# Substitutions in a minibinder against the Bacillus exosporium leader peptide

Target, Bacillus exosporium leader peptide: MDEFLSSAAINPNLVGPTLPPVPPFTLPTGPTGPTGPTGPTGPTGPTGSLSVAYGTFWQTEIITVPFESPFSFNQAAPMVGGISLLNPTTINITQAGDYRISFISSINLTVALSFPYSPTISILLNNSLIPNFKATFGLSILDPEDVDCAQLIGDTILSVPANSTLQLINNSFVGDTDIRTCDNGINALELNIIKLN

Starting binder, 86 residues: ETRRERAAEIYKKAFPLVVEFLAKKLGISPRAAGRQYPKIFMQMFQIIKEHIDRGGLSSEEIVEETAKEMKQMIAEMDEEELREFQ

The predicted pose of the binder on its target:
């Protein structure tokens, strides 16, 4: 049986994309059209015209997300290279590539109706779950706690086809439970996407 | 009666058995063990589903068998191996 729980795939020491510094937004420096790669600032080769793509999306409001429903975002910046928000729950990714996708959500513990409470968030790529729990993240809360909120973190790398959609869904399959975010700060949910290649 | 409801009920009964064992091994509270090692319990849920799919056991028997398997797995790991399940 394949070990679902390899820590290498979920190592928090990989927190935060190390975005190369965004190169200054120089227009393609050709006089009137794009020019081939120039000097040391260009990426490798014209096809490696580095198809940078990245975005950050977050939610400033408390939301309640029913079982099997998507989380919503009400803020988005930056959005570069074909990364956009099609509607409040759906991120669009136009360029194929390998992407690092990371998120943190502050989960309200006081809404648990029974214990253990196992809130679970999955990445849905093109309306499909990723097999073998690759992009499924959760908490295991034994009993009521003296804090109202817990942080649920996901971080993974996915191969994304061109013109894909991406959502976070409540996949709390133990008990088919709702998730409510916490009111302990401005950003109850934040997601980052960066193209790696 | 659904497969999902059955799995969830088995999970609820097995969880305290496994989390108490893990906590004792690590010298931490059961609450801390649950919070710090969510991947242990994701593995446990997978084992429960496999028992249901295989058939032949009552729900009570699956609770007992799952807890036994999880405790054996945990007992055989050292702290470095267990960190892989944080």
């Amino acid at each position: 049986m394949d070990e679902f729980l390899s820590s290498a795939a979920i190592n928090p020491n990989l927190v935060g994309p190390t975005l190369p510094p965004v190169p200054p937004f120089t227009l393609p420096t050709g006089p009137t059209g794009p020019t081939g790669p120039t000097g040391p600032t260009g990426p490798t080769g014209p096809t490696g015209s580095l198809s940078v793509a990245y975005g950050t999306f977050w939610q400033t409001e408390i939301i309640t997300v029913p079982f099997e429903s998507p989380f919503s975002f009400n803020q988005a910046a930056p959005m570069v290279g074909g990364i956009s928000l099609l509607n409040p729950t759906t991120i669009n990714i136009t360029q194929a590539g390998d992407y690092r996708i990371s998120f943190i959500s502050s989960i309200n513990l006081t809404v648990a109706l029974s214990f253990p409470y196992s809130p679970t968030i999955s990445i849905l790529l093109n309306n499909s779950l990723i097999p073998n729990f690759k992009a499924t993240f959760g908490l295991s809360i034994l009993d009521p706690e003296d804090v109202d909120c817990a942080q649920l973190i996901g971080d993974t790398i996915l191969s994304v086809p061109a013109n894909s959609t991406l959502q976070l869904i409540n996949n709390s399959f133990v008990g088919d439970t709702d998730i409510r975010t916490c009111d302990n700060g401005i950003n109850a949910l934040e997601l980052n996407i960066i193209k790696l290649n | 009666e659904t497969r999902r409801e059955r799995a969830a009920e088995i999970y609820k009964k097995a969880f305290p058995l496994v989390v108490e064992f893990l906590a004792k091994k690590l010298g931490i509270s059961p609450r801390a063990a649950g919070r710090q090692y969510p991947k242990i319990f994701m593995q446990m849920f997978q084992i429960i589903k496999e028992h249901i799919d295989r058939g032949g056991l009552s729900s009570e028997e699956i609770v007992e068998e799952t807890a036994k398997e999880m405790k054996q797995m945990i007992a055989e790991m050292d702290e470095e191996e267990l960190r892989e399940f944080q």

The site consisted mostly of target loops, with a hydrophobic surface (P116, F137, L142, F173, V174) and several acidic residues (D143, E145, D176). In the starting design, binder residues Y11, F15, M42 and F45 covered the hydrophobic surface, while R4, R31 and R35 formed salt bridges with the acids.

Nothing was tested experimentally, and all structures and binding effects are predictions. Each mutant was compared with the template, the best design up to that point. Substituted positions always belong to the binder, and the residues they touch to the target.

## 1. A8Q+Q46E

A8, on helix 1, rested against target V174, and Q46, on helix 3, only grazed F133. The pair was predicted to improve binding, and this mutant became the template.

Q8 kept the V174 contact and added hydrogen bonds to D176 and the F173 backbone, while E46 settled against F133 in a shifted pose. The longer amide probably reached polar partners that alanine could not, although neither substitution was tested alone.

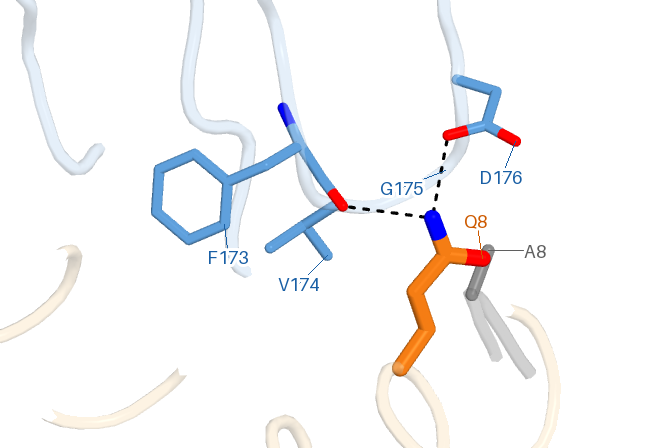
A8Q with the old side chain in gray, the new one in orange and target F173, V174, G175 and D176 in blue. Only one of the repeated predictions is pictured each time, with dashes for its possible hydrogen bonds; some don't hold up in repeat predictions, and the text doesn't count them.

## 2. P30K+E46Q

P30, on helix 2, lay at the edge of target L142, and E46 leaned on F133. Predicted binding was reduced.

K30 remained as marginal as the proline, Q46 had no stable partner, and binder R31 lost its hydrogen bond to the P144 backbone. Losing the F133 contact may have contributed.

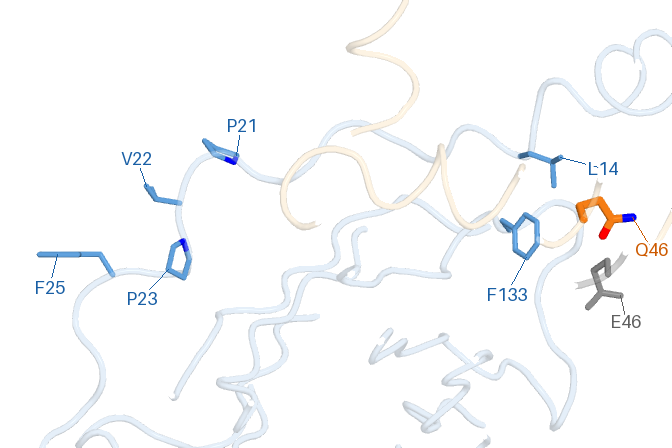
E46Q with target P21, V22, P23, F25 and F133.

## 3. R4Y+P38A+Q43N+E46I

R4, on helix 1, touched target F67 and formed a salt bridge with D176. On helix 3, P38 sat against G138 and L139, while E46 and, faintly, Q43 met F133. The combination was predicted to be severely damaging.

A38 and I46 kept the old contacts and N43 had none, but Y4 moved to F173, hydrogen-bonding to its backbone. The lost salt bridge is a plausible cause, as tyrosine cannot complement the charge of D176.

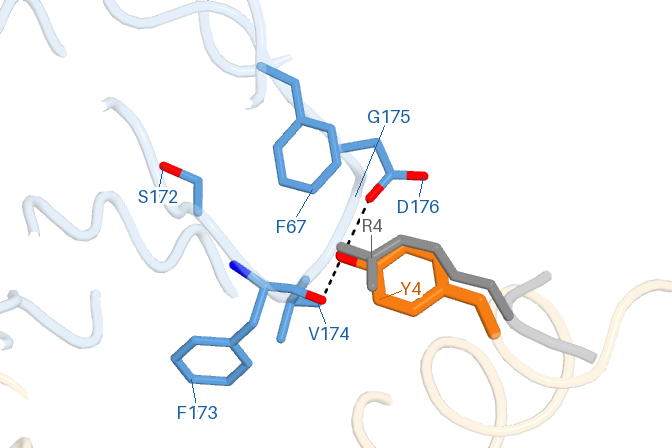
R4Y with target F67, F173 and D176.

## 4. M73L

M73, on helix 4, had no consistent contact with the target. Leucine was predicted to be tolerated, and the template stayed as it was.

L73 found no partner either, so this conservative exchange seems to have mattered little to the interface.

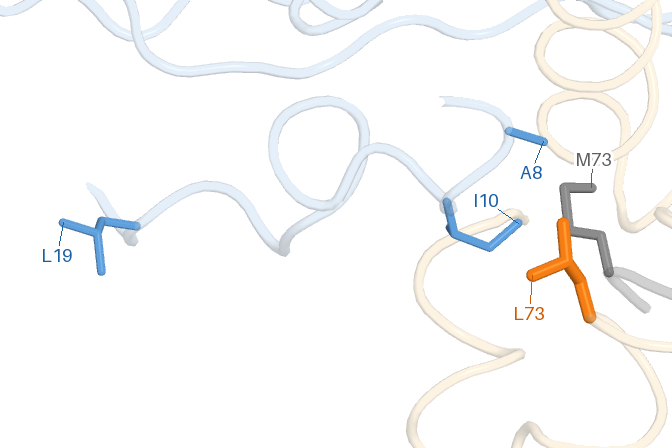
M73L with target A8, I10 and L19.

## 5. Q8L+K39D+Q43R+E46V

Q8 hydrogen-bonded to target F173 and D176. K39 skimmed F133, K134, T136 and F137, Q43 grazed F133, and E46 lay against it. Predicted affinity was far lower.

The binder could not be placed reliably, leaving its new contacts unknown. Leucine cannot make the hydrogen bonds of Q8, which may explain part of the loss.

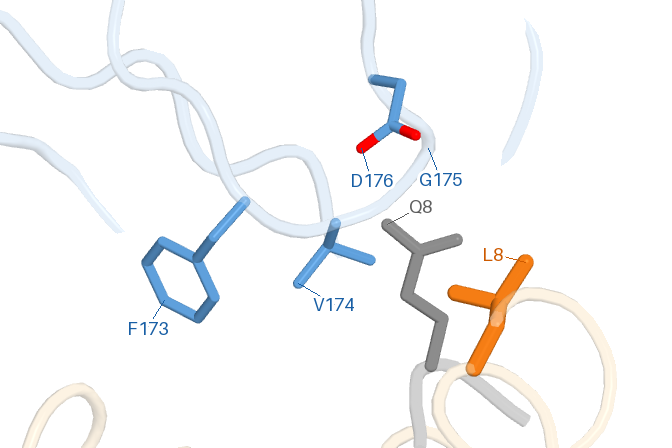
Q8L, overlaid on the template's pose, with target F173, V174, G175 and D176.

## 6. F15Q

F15, on helix 1, nestled among target P116, S140 and L142. This single substitution was predicted to destabilize the complex greatly.

No dependable binding mode emerged. The proline and leucine probably need a large nonpolar partner, whereas a glutamine amide is costly to bury.

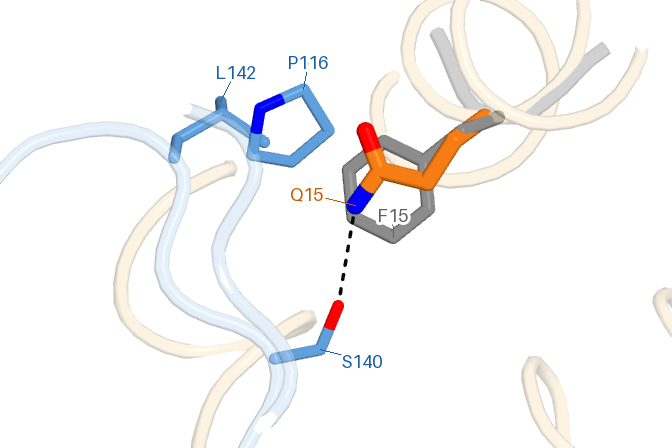
F15Q with target P116, S140 and L142.

## 7. R35N+Q43W+F45V+M73I

R35, on helix 2, lay along target I141 and paired with E145, while F45, on helix 3, contacted F173. Q43 brushed F133, and M73 had no steady partner. The set was predicted to impair binding severely.

The resulting geometry was uncertain. Removing both a salt bridge and an aromatic contact could account for the drop, but their effects were not separated.

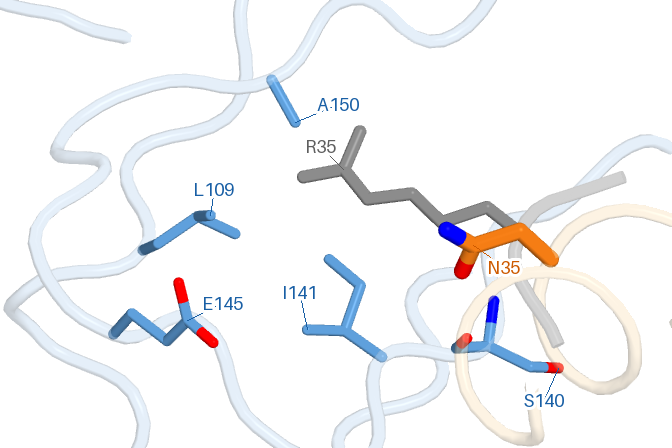
R35N with target S140, I141 and E145.

## 8. K12R+M42E

K12, on helix 1, touched target P116 and V174. M42, on helix 3, was surrounded by F133, T136, F137 and F173. Predicted binding was sharply reduced.

No convincing complex was modelled. Since K12R preserved the charge, the likelier cause was a carboxylate placed among the target's aromatic rings.

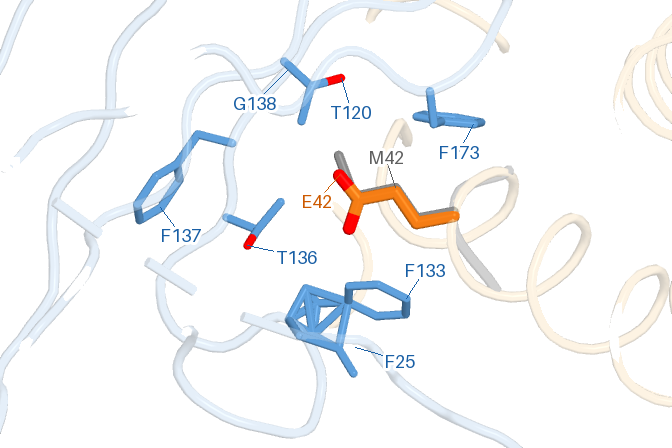
M42E, overlaid on the template's pose, with target F133, T136, F137 and F173.

## 9. P30E+M42K

P30 just reached target L142, and M42 occupied the same largely aromatic patch. This pair was predicted to be highly damaging.

The binder's placement was again unresolved. Together with mutant 8, this suggests that the patch disfavors either charge, though each mutant carried a second substitution.

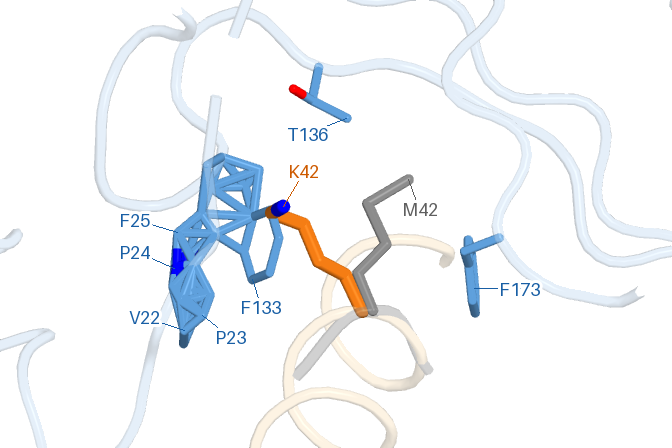
M42K, overlaid on the template's pose, with target F25, F133, T136 and F173.

## 10. G34A

G34, on helix 2, shared a backbone-to-backbone hydrogen bond with target S140. Alanine was predicted to stabilize the complex and was carried forward.

A34 only lightly touched S140 and L142, but the pose shifted. Binder R35 took over the backbone bond to S140, and Y11 gained a hydrogen bond to target S118. The benefit may reflect this reseating or alanine's greater helix propensity.

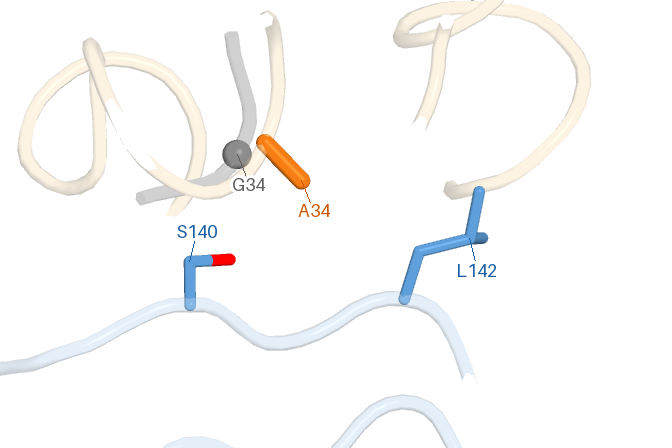
G34A with target S140 and L142.

## 11. Q8L+K12A+K39P+R54H

Q8 bonded to target F173 and D176 and touched V174. K12 grazed S114 and P116, K39 grazed V22, and R54 had no regular partner. Predicted affinity was lower.

L8 lay against V174 and G175 without the hydrogen bonds, A12 brushed P116, and P39 and H54 made no lasting contact. Binder M42 also lost F137. The missing polar bonds, or strain from proline in helix 3, could be responsible.

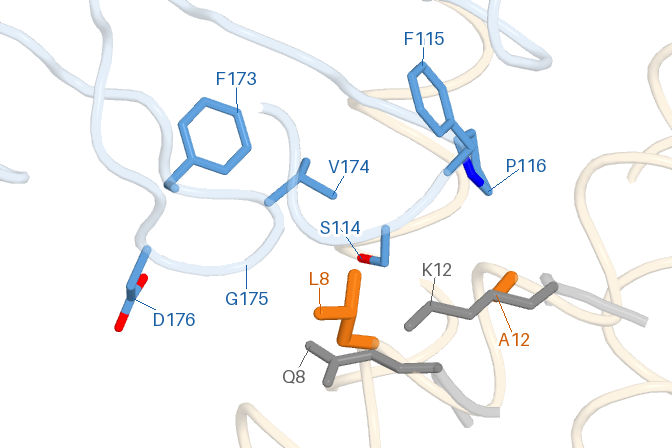
Q8L+K12A with target S114, P116, F173, V174 and D176.

## 12. F45W

F45 rested on target F173. With tryptophan there, predicted binding was essentially unchanged, and the template was retained.

W45 met the same residue, suggesting that the position had room for a larger ring but gained little from it in this background.

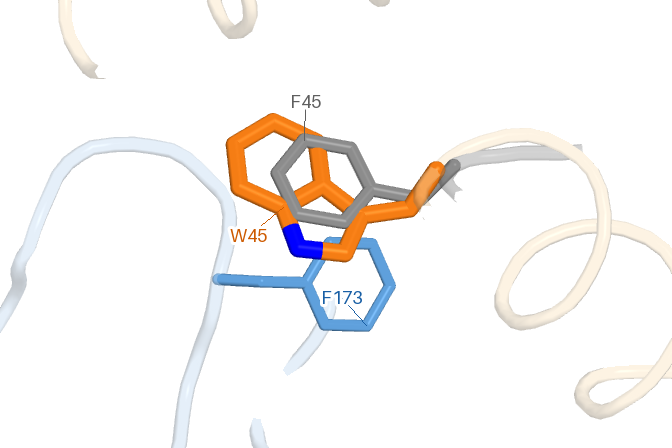
F45W with target F173.

## 13. F15Y+R35T+E46Q+R54E

F15 contacted target P116 and L142, R35 engaged E145 and the S140 backbone, and E46 touched F133. R54 had no steady partner. The mutant was predicted to destabilize the complex strongly.

Its contacts could not be assigned. A hydroxyl in the nonpolar surroundings of position 15 and the loss of the E145 salt bridge are both reasonable suspects.

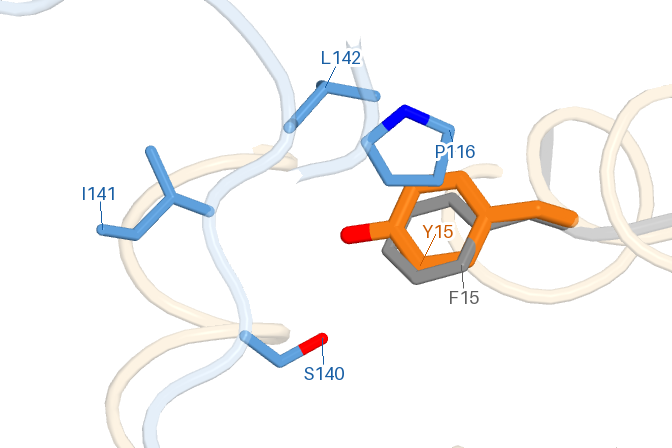
F15Y, overlaid on the template's pose, with target P116, S140, I141 and L142.

## 14. S59D

S59, on helix 4, did not engage the target. Aspartate was predicted to be neutral and was not kept.

The pose shifted, but D59 also stayed clear of the target, presumably leaving its charge with little to act on.

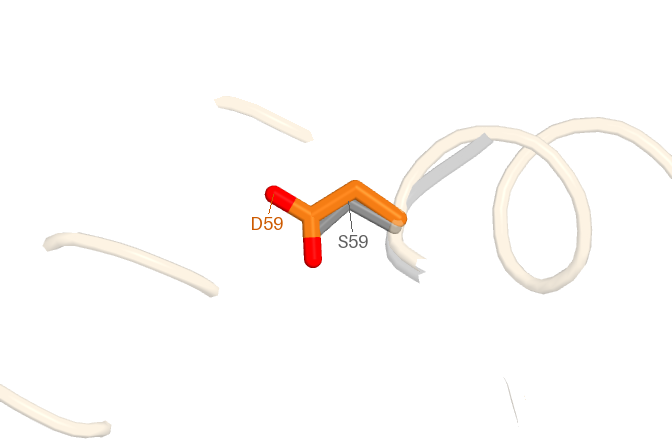
S59D, with the old binder overlaid on the new pose and no target residue near enough to draw.

## 15. E1M+F45W+I47V+K49E

On helix 3, F45 lay against target F173 and I47 against P17. Neither K49 nor the N-terminal E1 had a stable contact. Together the substitutions were predicted to be advantageous, and all four entered the template.

In the shifted pose, W45 spanned F133, F173 and V174, while M1, V47 and E49 had no steady partners. The broader aromatic contact may have helped, but F45W alone had been neutral, so the gain apparently depended on at least one of the other changes.

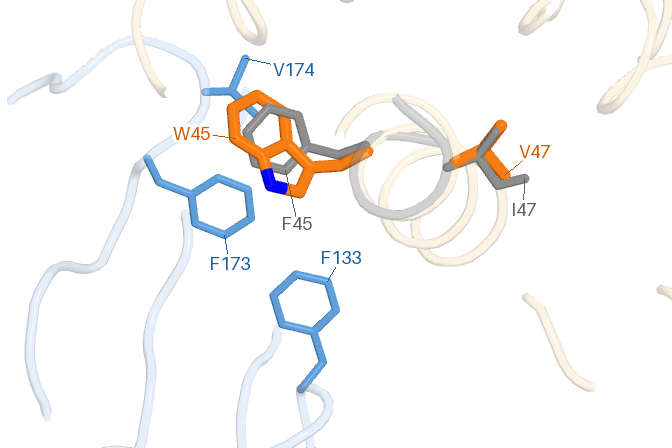
F45W+I47V, with the old binder overlaid on the new pose, beside target F133, F173 and V174.

## 16. E84D

E84, on helix 5, lay outside the interface. Predicted affinity was about the same, so glutamate stayed.

D84 likewise touched nothing consistently, and shortening a distant acid probably mattered little.

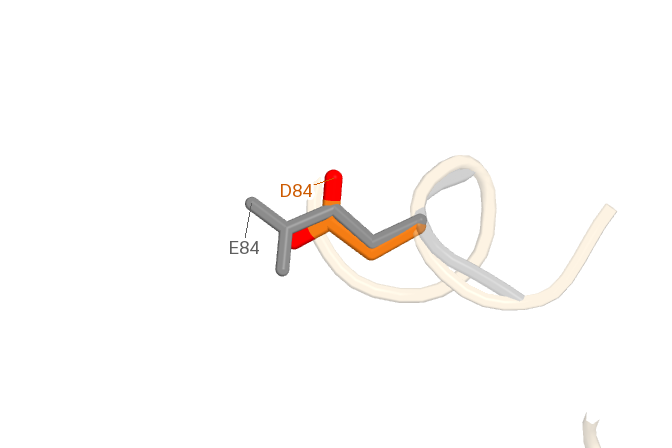
E84D, with the old binder overlaid on the new pose and no target residue within drawing range.

## 17. R35D+P38N+E80V+Q86Y

R35 lay against target I141 and formed a salt bridge with E145, and P38 touched L139. E80 and Q86 had no persistent contacts. These changes were predicted to impair binding greatly.

No trustworthy pose was obtained. Aspartate at position 35 would be expected to repel E145, and asparagine may suit L139 poorly, but neither effect was isolated.

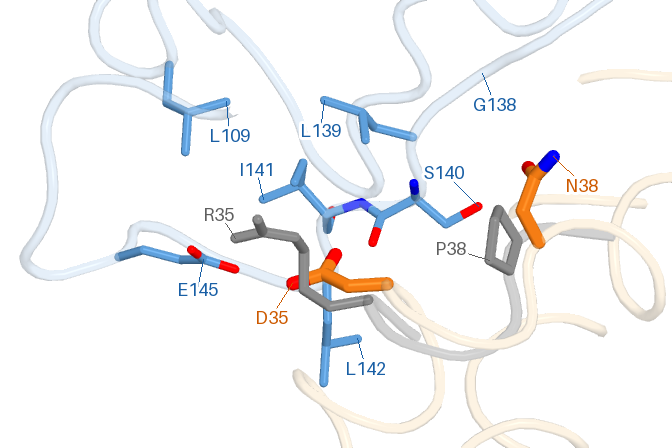
R35D+P38N, overlaid on the template's pose, with target L139, S140, I141 and E145.

## The final design

Mutant 15 was the best overall. It carried E1M+A8Q+G34A+F45W+Q46E+I47V+K49E, its interface was modelled with confidence, and its predicted binding was greatly improved over the start.

Final sequence: MTRRERAQEIYKKAFPLVVEFLAKKLGISPRAAARQYPKIFMQMWEVIEEHIDRGGLSSEEIVEETAKEMKQMIAEMDEEELREFQ

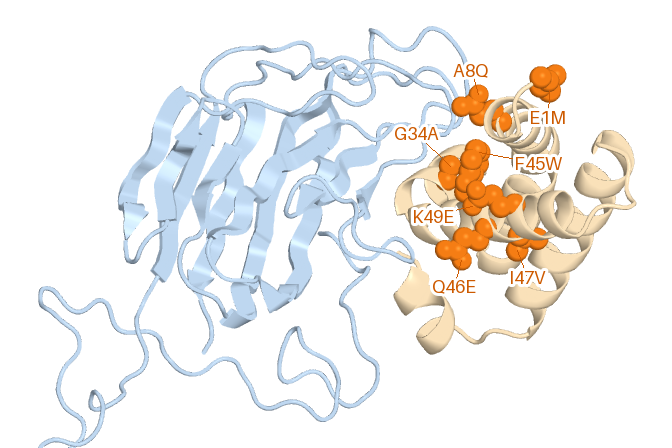
The final complex, with the target in pale blue, the binder in pale orange and side chains that differ from the start as orange spheres.

## What this target wants from a binder

The predictions favored a nonpolar center: binder F15 against target P116 and L142, Y11 against P116 and V174, M42 against F133 and F137, and an aromatic residue at position 45 against F173. The evidence was clearest for F15, where one polar substitution caused a large predicted loss.

Around that center, the favored designs paired binder R4, R31 and R35 with target D176, D143 and E145, respectively, although R31 was never varied. They also had a hydrogen-bonding glutamine at position 8, alanine rather than glycine at 34, proline at 38 and glutamate at 46.

The predictions argued against a polar residue at 15, a charge at 42, leucine at 8, and replacing R4, R35 or E46, though most of this evidence came from combined substitutions. Single changes outside the interface, at 59, 73 and 84, offered no predicted gain.